# Helices Against a Strand Surface: Designing a Minibinder for Cas2

Target, the CRISPR-associated endoribonuclease Cas2 from Thermoplasmatales (possibly one domain of it): MWIVLTYDINEKRVNSIRKICALYLIRVQNSVFLGEIGWANLRILRDKLKDKIIESEDSIQFFILRDEKLVRRIKLGVSYEFSNII

Starting binder, a helical minibinder: SSKEAKKILKKLKKMLKKLKKAEKIFKKLPKLPKQKKERKLVKKIIKKAFDLAEDIKELLKEGDSELAKLFLKVFKILLNAVIDQVKKLKKNQ

In silico complex, binder last:
């Protein structure tokens, strides 16, 4: 399966997060990794990242791109999000 | 709502223009052997982005604007990745 990983990480920890992500994925932007990964390795990646983040300060989002036209969102930590109220 | 669907579709059409432009630039770049892995990645991202655009259109037809909005967020990420990677390929010859 293909995933897109985005993150917003405190500068003190961001290099550690990038090193972990680079073991499984390819960095394509300052805060974006993507690539093909299996479920077992995705679980390992998630657990390694979970051990390194501070959930009150950091956020990581995984977007899972299945061949079935289905996107799933996995979120670690707290993210600052805007809602558009129309 | 119909208003939200029109807004999403308008944003998608605008970004699709950018994606098609980036693809055109990518296809004109010299195929340097040392860049083979990077070109393969860009080609795959472009394909995924076009496939996702079709999924967004289908979701909008089905009235699922909320899921279409999530897919549009991912499409934007893929588009920006294509643009940046094409710039890198162009810079590195």
């Amino acid at each position: 399966m293909w995933i897109v990983l985005t993150y917003d990480i405190n500068e003190k920890r961001v290099n550690s997060i990038r090193k972990i992500c680079a073991l499984y994925l390819i960095r394509v932007q300052n805060s974006v990794f993507l690539g093909e990964i299996g479920w077992a390795n995705l679980r390992i990646l998630r657990d390694k990242l979970k051990d390194k983040i501070i959930e009150s300060e950091d956020s990581i989002q995984f977007f899972i791109l299945r061949d079935e036209k289905l996107v799933r969102r996995i979120k670690l930590g707290v993210s600052y999000e805007f809602s558009n109220i129309i | 709502s119909s208003k939200e669907a029109k807004k999403i579709l308008k944003k998608l059409k605008k970004m699709l223009k950018k994606l098609k432009k980036a693809e055109k630039i990518f296809k004109k770049l010299p195929k340097l052997p040392k860049q083979k892995k990077e070109r393969k990645l860009v080609k795959k991202i472009i394909k995924k982005a076009f496939d996702l655009a079709e999924d967004i259109k289908e979701l909008l037809k089905e009235g699922d604007s909320e899921l279409a909005k999530l897919f549009l967020k991912v499409f934007k990420i893929l588009l920006n990745a294509v643009i940046d990677q094409v710039k890198k390929l162009k810079k590195n010859q």

The site on Cas2 is mostly β-strand, with one loop beside it. Its greasy part includes the target's Trp2, Val4, Ile26, Val28, Leu34, Phe63 and Leu65. Charge surrounds this: Glu36, Glu68 and Glu81 are negative, Lys69 and Arg73 positive. The loop runs from Glu68 to Val71.

The binder covers the site with helices 2 and 3. On helix 2, Leu41, Ile45 and the stem of Lys48 meet the target's Trp2, while Lys44 pairs with its Glu36. On helix 3, Phe71 covers the target's Leu70 and Val71, Val74 meets Phe63, and Gln85 hydrogen-bonds to the backbone of Val28. Binder Lys73 sits near the target's Arg73, two positive charges together.

Structures and effects on binding alike come from computation; nothing here was measured at the bench.

Each step applies one or more replacements to the parent, the best design so far.

## 1. E4D/L52K/D55A

These replacements sit on helix 1 (Glu4) and helix 2 (Leu52, Asp55). Together they are predicted to be harmful, and the parent stays. In the parent, Leu52 grazes the target's Val71, Asp55 rests against Lys69, and Glu4 has no steady contact. The variant's modelled pose is too uncertain to compare contacts. L52K may contribute by placing a charge beside greasy Val71, but the step cannot isolate it.

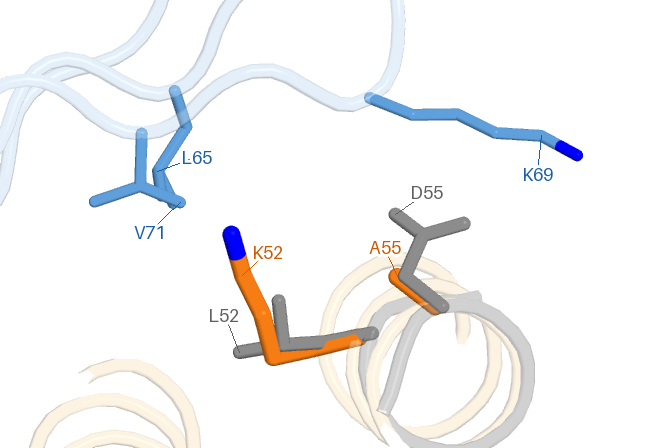
Close-up of L52K/D55A, the variant laid onto the earlier design's pose, with the old side chains gray, the new ones orange and the target's Leu65, Lys69 and Val71 blue. Only one of the repeated predictions is pictured each time, with dashes for its possible hydrogen bonds; the discussion ignores those that don't recur across predictions.

## 2. K3R/L52V/V74L

One replacement falls on each helix, and the set is predicted to be harmless, with no real change; the parent stays. Arg3, like Lys3, has no steady target contact, and Val52 still only grazes the target's Val71. Leu74 reaches further than Val74, adding the target's Val4 and Val71 to Phe63. Binder Lys48 also gains contact with Leu65. All these residues keep their character, which may be why little changes.

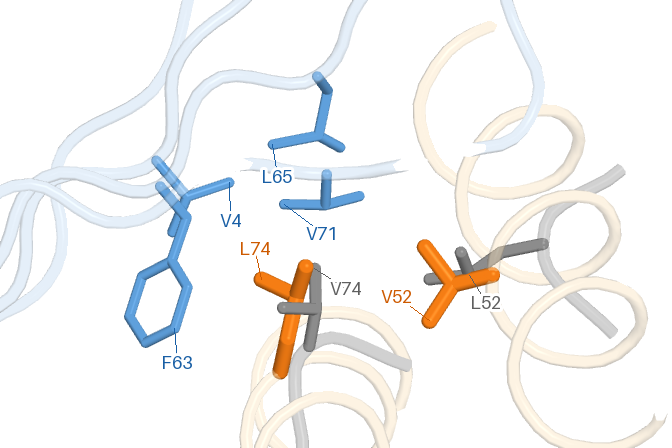
Close-up of L52V/V74L with the target's Val4, Phe63, Leu65 and Val71.

## 3. L67Q

This single replacement on helix 3 is predicted to stabilize the complex by a large margin, and it becomes the new parent. Leu67 had no steady target contact; Gln67 only brushes the target's Val71. Elsewhere, binder Glu58 now lies against the target's Lys69 and forms a salt bridge with it. That pairing of opposite charges may help, though the contact changes look modest for so large an effect.

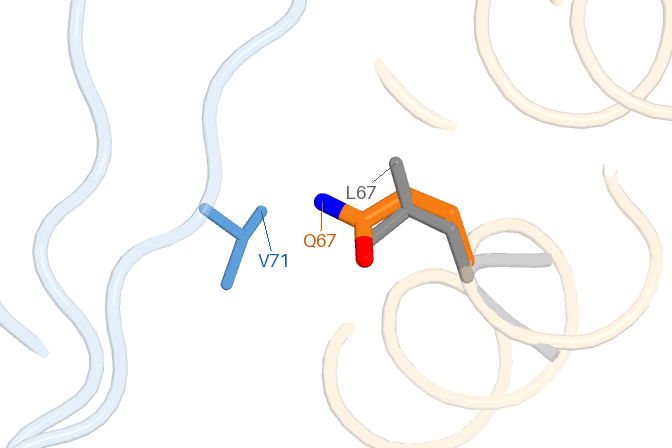
Close-up of L67Q with the target's Val71.

## 4. K69Q

Removing a positive charge from helix 3 is predicted to be harmless, leaving the complex about as stable as before; the parent stays. Neither Lys69 nor Gln69 of the binder holds a steady contact with the target. With no interaction to lose, a neutral result is unsurprising.

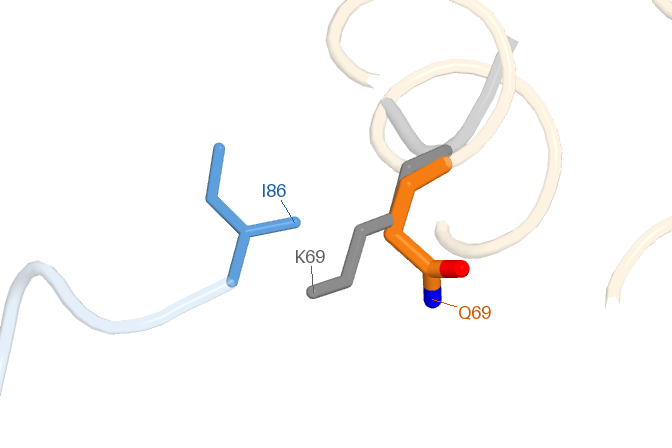
Close-up of K69Q with the target's Ile86.

## 5. D55A

Made alone on helix 2, this replacement comes out level with the parent in the prediction and is not carried forward. Asp55 rests against the target's Lys69, whereas Ala55 only skims Glu68. Glu58 also stops lying against Lys69, though its salt bridge remains. That surviving charge pair may cushion the loss.

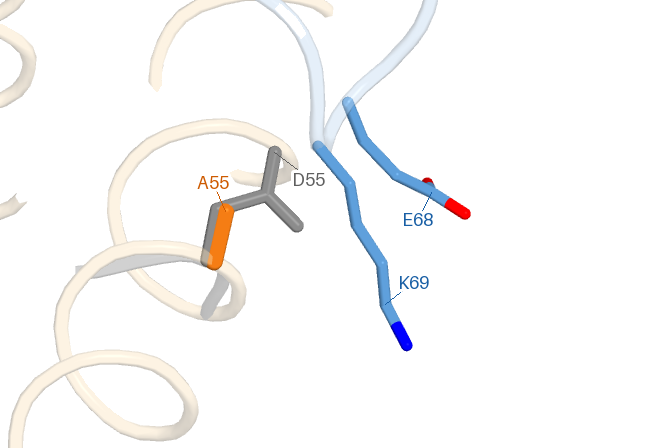
Close-up of D55A with the target's Glu68 and Lys69.

## 6. V42I/F71Y/K73E

With one replacement on helix 2 and two on helix 3, this set is predicted to be helpful and becomes the new parent. Residue 42 has no steady target contact either way. Tyr71 keeps Phe71's contacts with the target's Lys69, Leu70 and Val71, and its side chain adds hydrogen bonds to their backbone. Residue 73 stays against Phe63, but Glu73 forms a salt bridge with Arg73 where Lys73 faced a like charge. That reversal is a likely contributor, although the three replacements were not separated.

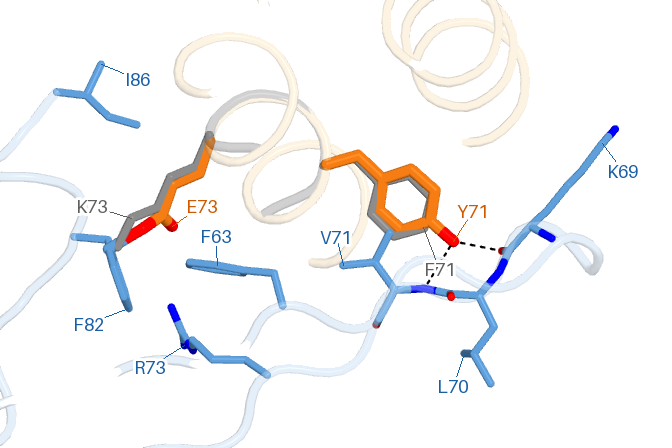
Close-up of F71Y/K73E with the target's Phe63, Lys69, Leu70, Val71, Arg73, Phe82 and Ile86.

## 7. L70F

A larger, aromatic side chain on helix 3 comes out behind in the prediction, so the parent stays. Phe70 meets the same target residues as Leu70: Phe63, Val71 and Arg73. Its neighbors lose ground, however. Tyr71 gives up its contact with Lys69 and its hydrogen bond to the backbone of Leu70, and Glu73 leaves Phe63. The ring's extra bulk may disturb them, while a new contact between binder Leu41 and Trp2 does not make up the difference.

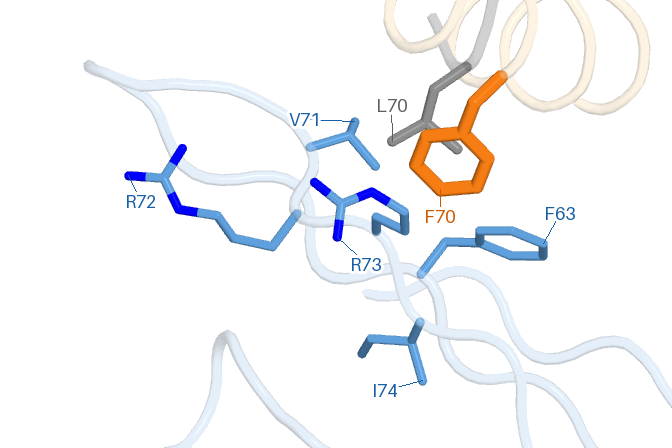
Close-up of L70F with the target's Phe63, Val71, Arg72, Arg73 and Ile74.

## 8. S65A/K69Q/Y71S

All three replacements are on helix 3, and together they are predicted to stabilize the complex, giving a new parent. Residues 65 and 69 of the binder have no steady target contact before or after. Ser71 gives up nearly everything Tyr71 had, only grazing the target's Lys69 and Val71. In exchange, binder Glu62 forms a salt bridge with Lys69, and Gln67 meets Leu70. The new charge pair may offset the lost tyrosine contacts, but no single replacement can claim the gain.

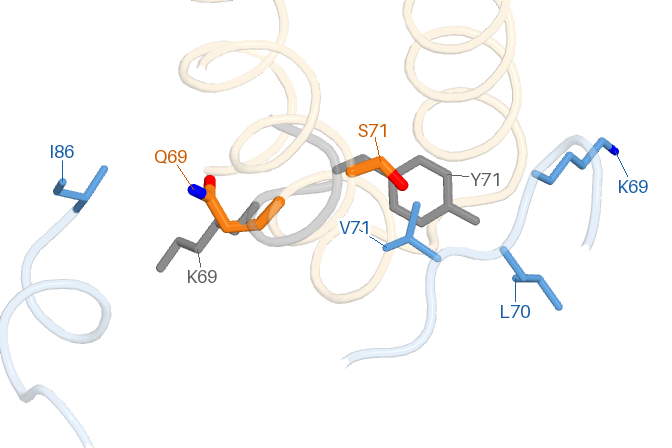
Close-up of K69Q/Y71S with the target's Lys69, Leu70, Val71 and Ile86.

## 9. L52M/E58Y/Q69F

Two replacements on helix 2 and one on helix 3 are together predicted to be harmful; the parent stays. Met52 settles against the target's Leu65, and Phe69 finds no steady contact. Tyr58 still touches Lys69 but cannot keep Glu58's salt bridge. Binder Asp55 gains a salt bridge to that lysine as Glu62 loses its own. Trading an acid for a neutral ring beside Lys69 may be part of the cost.

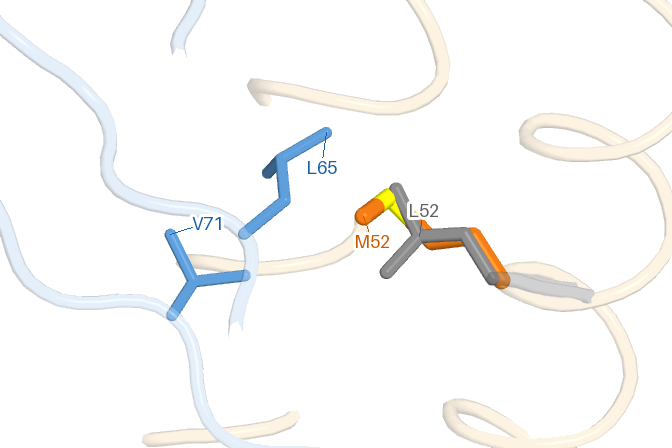
Close-up of L52M with the target's Leu65 and Val71.

## 10. E4L/K31G/D55A

This set, on helix 1, a loop and helix 2, comes out ahead in the prediction and becomes the new parent. Residues 4 and 31 have no steady target contact before or after. Ala55 touches the target's Glu68 as well as Lys69, which Asp55 already met. Asp51 moves against Glu68 despite their like charges, and Gln67 loses Leu70. D55A alone was neutral in an earlier parent, and these contacts do not clearly explain the gain.

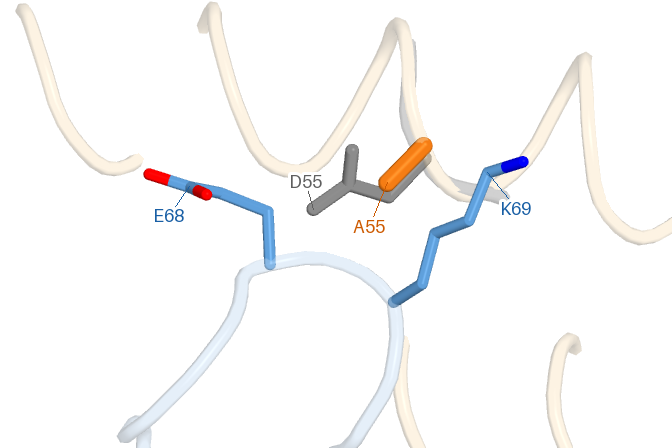
Close-up of D55A with the target's Glu68 and Lys69.

## 11. I45M/E73K/V74Y

Combining one replacement on helix 2 with two on helix 3 is predicted to destabilize the complex severely, and the parent stays. Met45 keeps the target's Leu34 but loses Trp2. Tyr74 adds Val4 and Val71 to Phe63 and Leu65. Lys73 exchanges a salt bridge with Arg73 for a like-charge encounter, a probable part of the damage. The salt bridges from Lys44 to Glu36 and from Glu62 to Lys69 also disappear, as does Ala55's contact with Glu68.

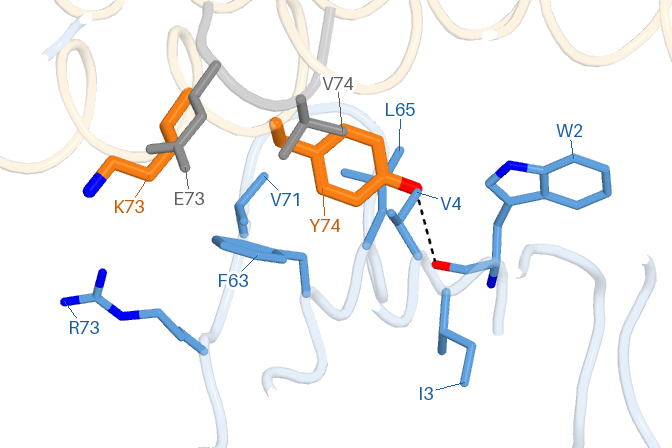
Close-up of E73K/V74Y with the target's Trp2, Ile3, Val4, Phe63, Leu65, Val71 and Arg73.

## 12. K48V

Taking the charge from this helix 2 position is predicted to be harmful, so the parent stays. Lys48 lies along the target's Trp2 and forms a salt bridge with Glu68. Val48 touches both residues but, being uncharged, cannot form that bridge, which probably accounts for some of the loss. Ala55 also leaves Glu68 and Glu62 loses its bridge to Lys69, while Val74 gains Val71.

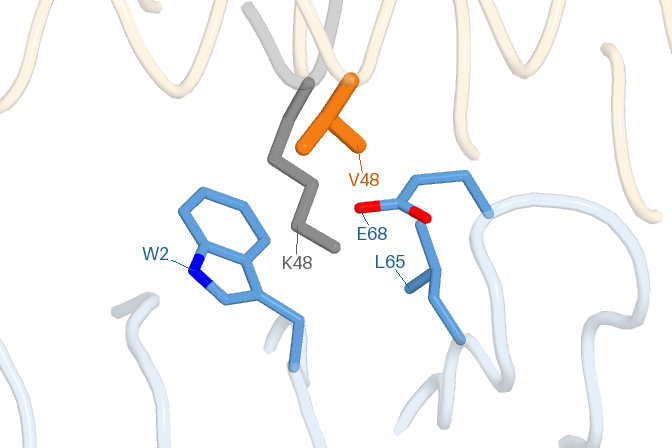
Close-up of K48V with the target's Trp2, Leu65 and Glu68.

## 13. D51E/L52V/Q85N

Two replacements on helix 2 and one on helix 3 leave the predicted stability essentially unchanged; the parent stays. Glu51 repeats Asp51's contact and like-charge clash with the target's Glu68. Val52 grazes Leu65 and Glu68. Asn85 keeps the hydrogen bond to the backbone of Val28 but not the packing. Lys48 gains Leu65, while Lys44 loses Trp2 and its bridge to Glu36, and Ile45 loses Trp2. The contacts do not show why these losses carry no predicted penalty.

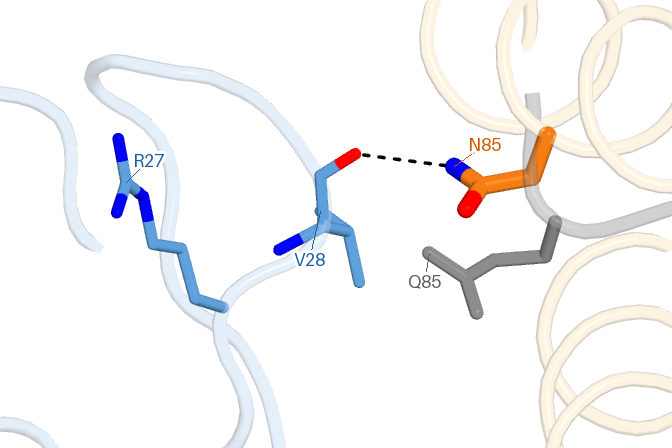
Close-up of Q85N with the target's Arg27 and Val28.

## 14. D51E

On its own, this helix 2 replacement is predicted to be harmless, neither better nor worse than the parent, which stays. Asp51 and Glu51 both lie against the target's Glu68, negative beside negative. The charge is the same and the extra length brings no new contact, consistent with a flat result.

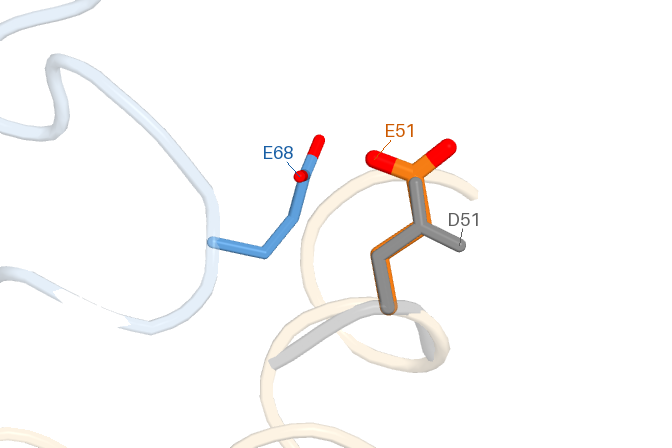
Close-up of D51E with the target's Glu68.

## 15. L78H

This single replacement on helix 3 is predicted to be helpful and becomes the new parent. Leu78 only skims the target's Val4 and Leu34; His78 forms a hydrogen bond with Trp2. Binder Leu52 also gains Leu65, while Ile77 loses Val32. A polar ring that can hydrogen-bond probably makes better use of this spot than a greasy chain with little to hold.

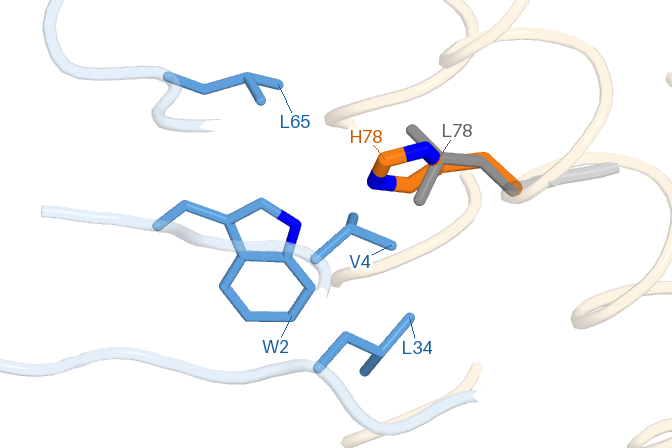
Close-up of L78H with the target's Trp2, Val4, Leu34 and Leu65.

## 16. I45L/A55P/D84E

With two replacements on helix 2 and one on helix 3, the variant comes out behind in the prediction, and the parent stays. Leu45 keeps the target's Leu34 but loses Trp2. Pro55 keeps Lys69 but loses Glu68. Glu84 merely grazes Val28 and Gln29, where Asp84 hydrogen-bonded to Gln29; its extra length may suit the spot less well. Leu52 also leaves Glu68, Leu59 leaves Lys69, and Glu62 loses its bridge to Lys69, while Val74 gains Val71. The blame cannot be divided.

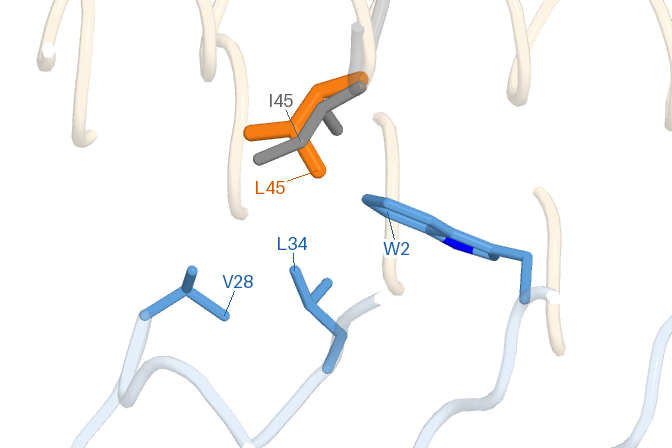
Close-up of I45L with the target's Trp2, Val28 and Leu34.

## 17. L59F/L70I/E73F

One replacement on helix 2 and two on helix 3 are together predicted to be strongly harmful; the parent stays. Phe59 swaps the target's Lys69 for Leu70. Ile70 keeps Phe63 and Val71 but exchanges Arg73 for Phe82. Phe73 stays on Phe63 and adds Phe82 and Ile85, yet an uncharged ring cannot replace Glu73's salt bridge with Arg73, a likely part of the cost. Lys48's bridge to Glu68 is lost too, as are the contacts of Leu52 and Ala55 with that residue. Leu72's new contact with Ile86 does not rescue the variant.

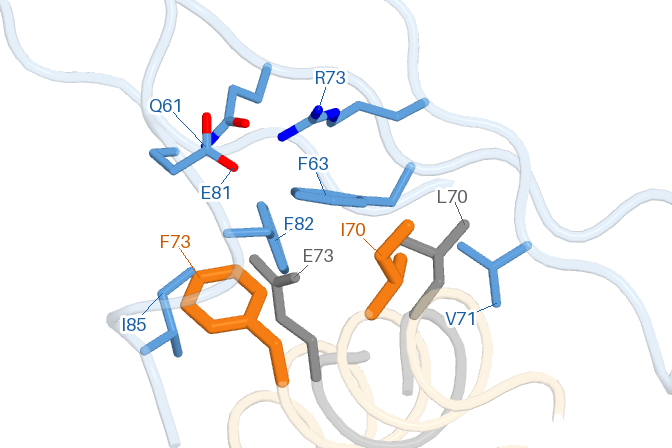
Close-up of L70I/E73F with the target's Gln61, Phe63, Val71, Arg73, Glu81, Phe82 and Ile85.

## What this target wants from a binder

The overall best is the parent that emerged from step 15, predicted to be far more stable in complex than the start: SSKLAKKILKKLKKMLKKLKKAEKIFKKLPGLPKQKKERKLIKKIIKKAFDLAEAIKELLKEGDAEQAQLSLEVFKIHLNAVIDQVKKLKKNQ

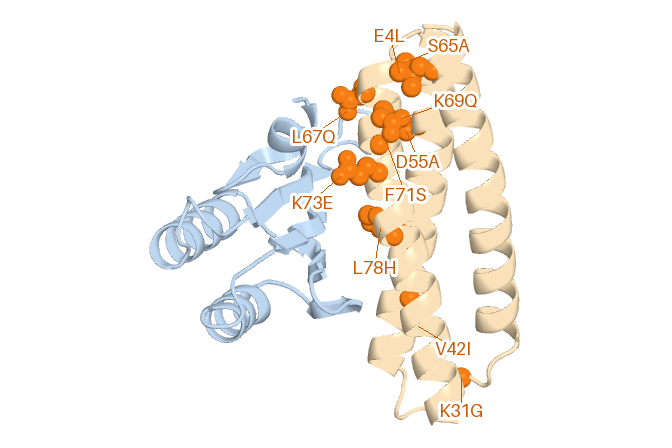
The whole final complex, target pale blue and binder pale orange, with the side chains that differ from the start as orange spheres.

The predictions favor matching charge around a greasy center. Binder position 73 should be acidic, facing the target's Arg73: glutamate arrived in a helpful set, and both lysine and phenylalanine there belonged to strongly harmful ones, though never tested alone. Position 48 wants lysine, which spans Trp2 and Glu68; valine alone was harmful. Near Lys69, acids at 58 and 62 look useful, with less certainty.

Position 70 favors leucine. Phenylalanine alone was harmful, and isoleucine appeared only in a harmful set. Isoleucine at 45 is the cautious choice, since methionine and leucine both featured in losing sets.

Polar side chains pay off at two helix 3 positions, each tested singly: glutamine at 67 and histidine at 78. Aspartate at 84 and glutamine at 85 supply further hydrogen bonds, though asparagine at 85 was tolerated within a neutral set.

Other positions are forgiving. Alanine at 55 and glutamate at 51 were each neutral alone, and serine at 71 sat in a helpful set despite its few contacts.

Avoid placing positive charge against Arg73, giving up salt bridges for greasy contact, or enlarging side chains merely to touch more. Bulkier residues at 70, 73 and 74 kept or added contacts without any predicted gain.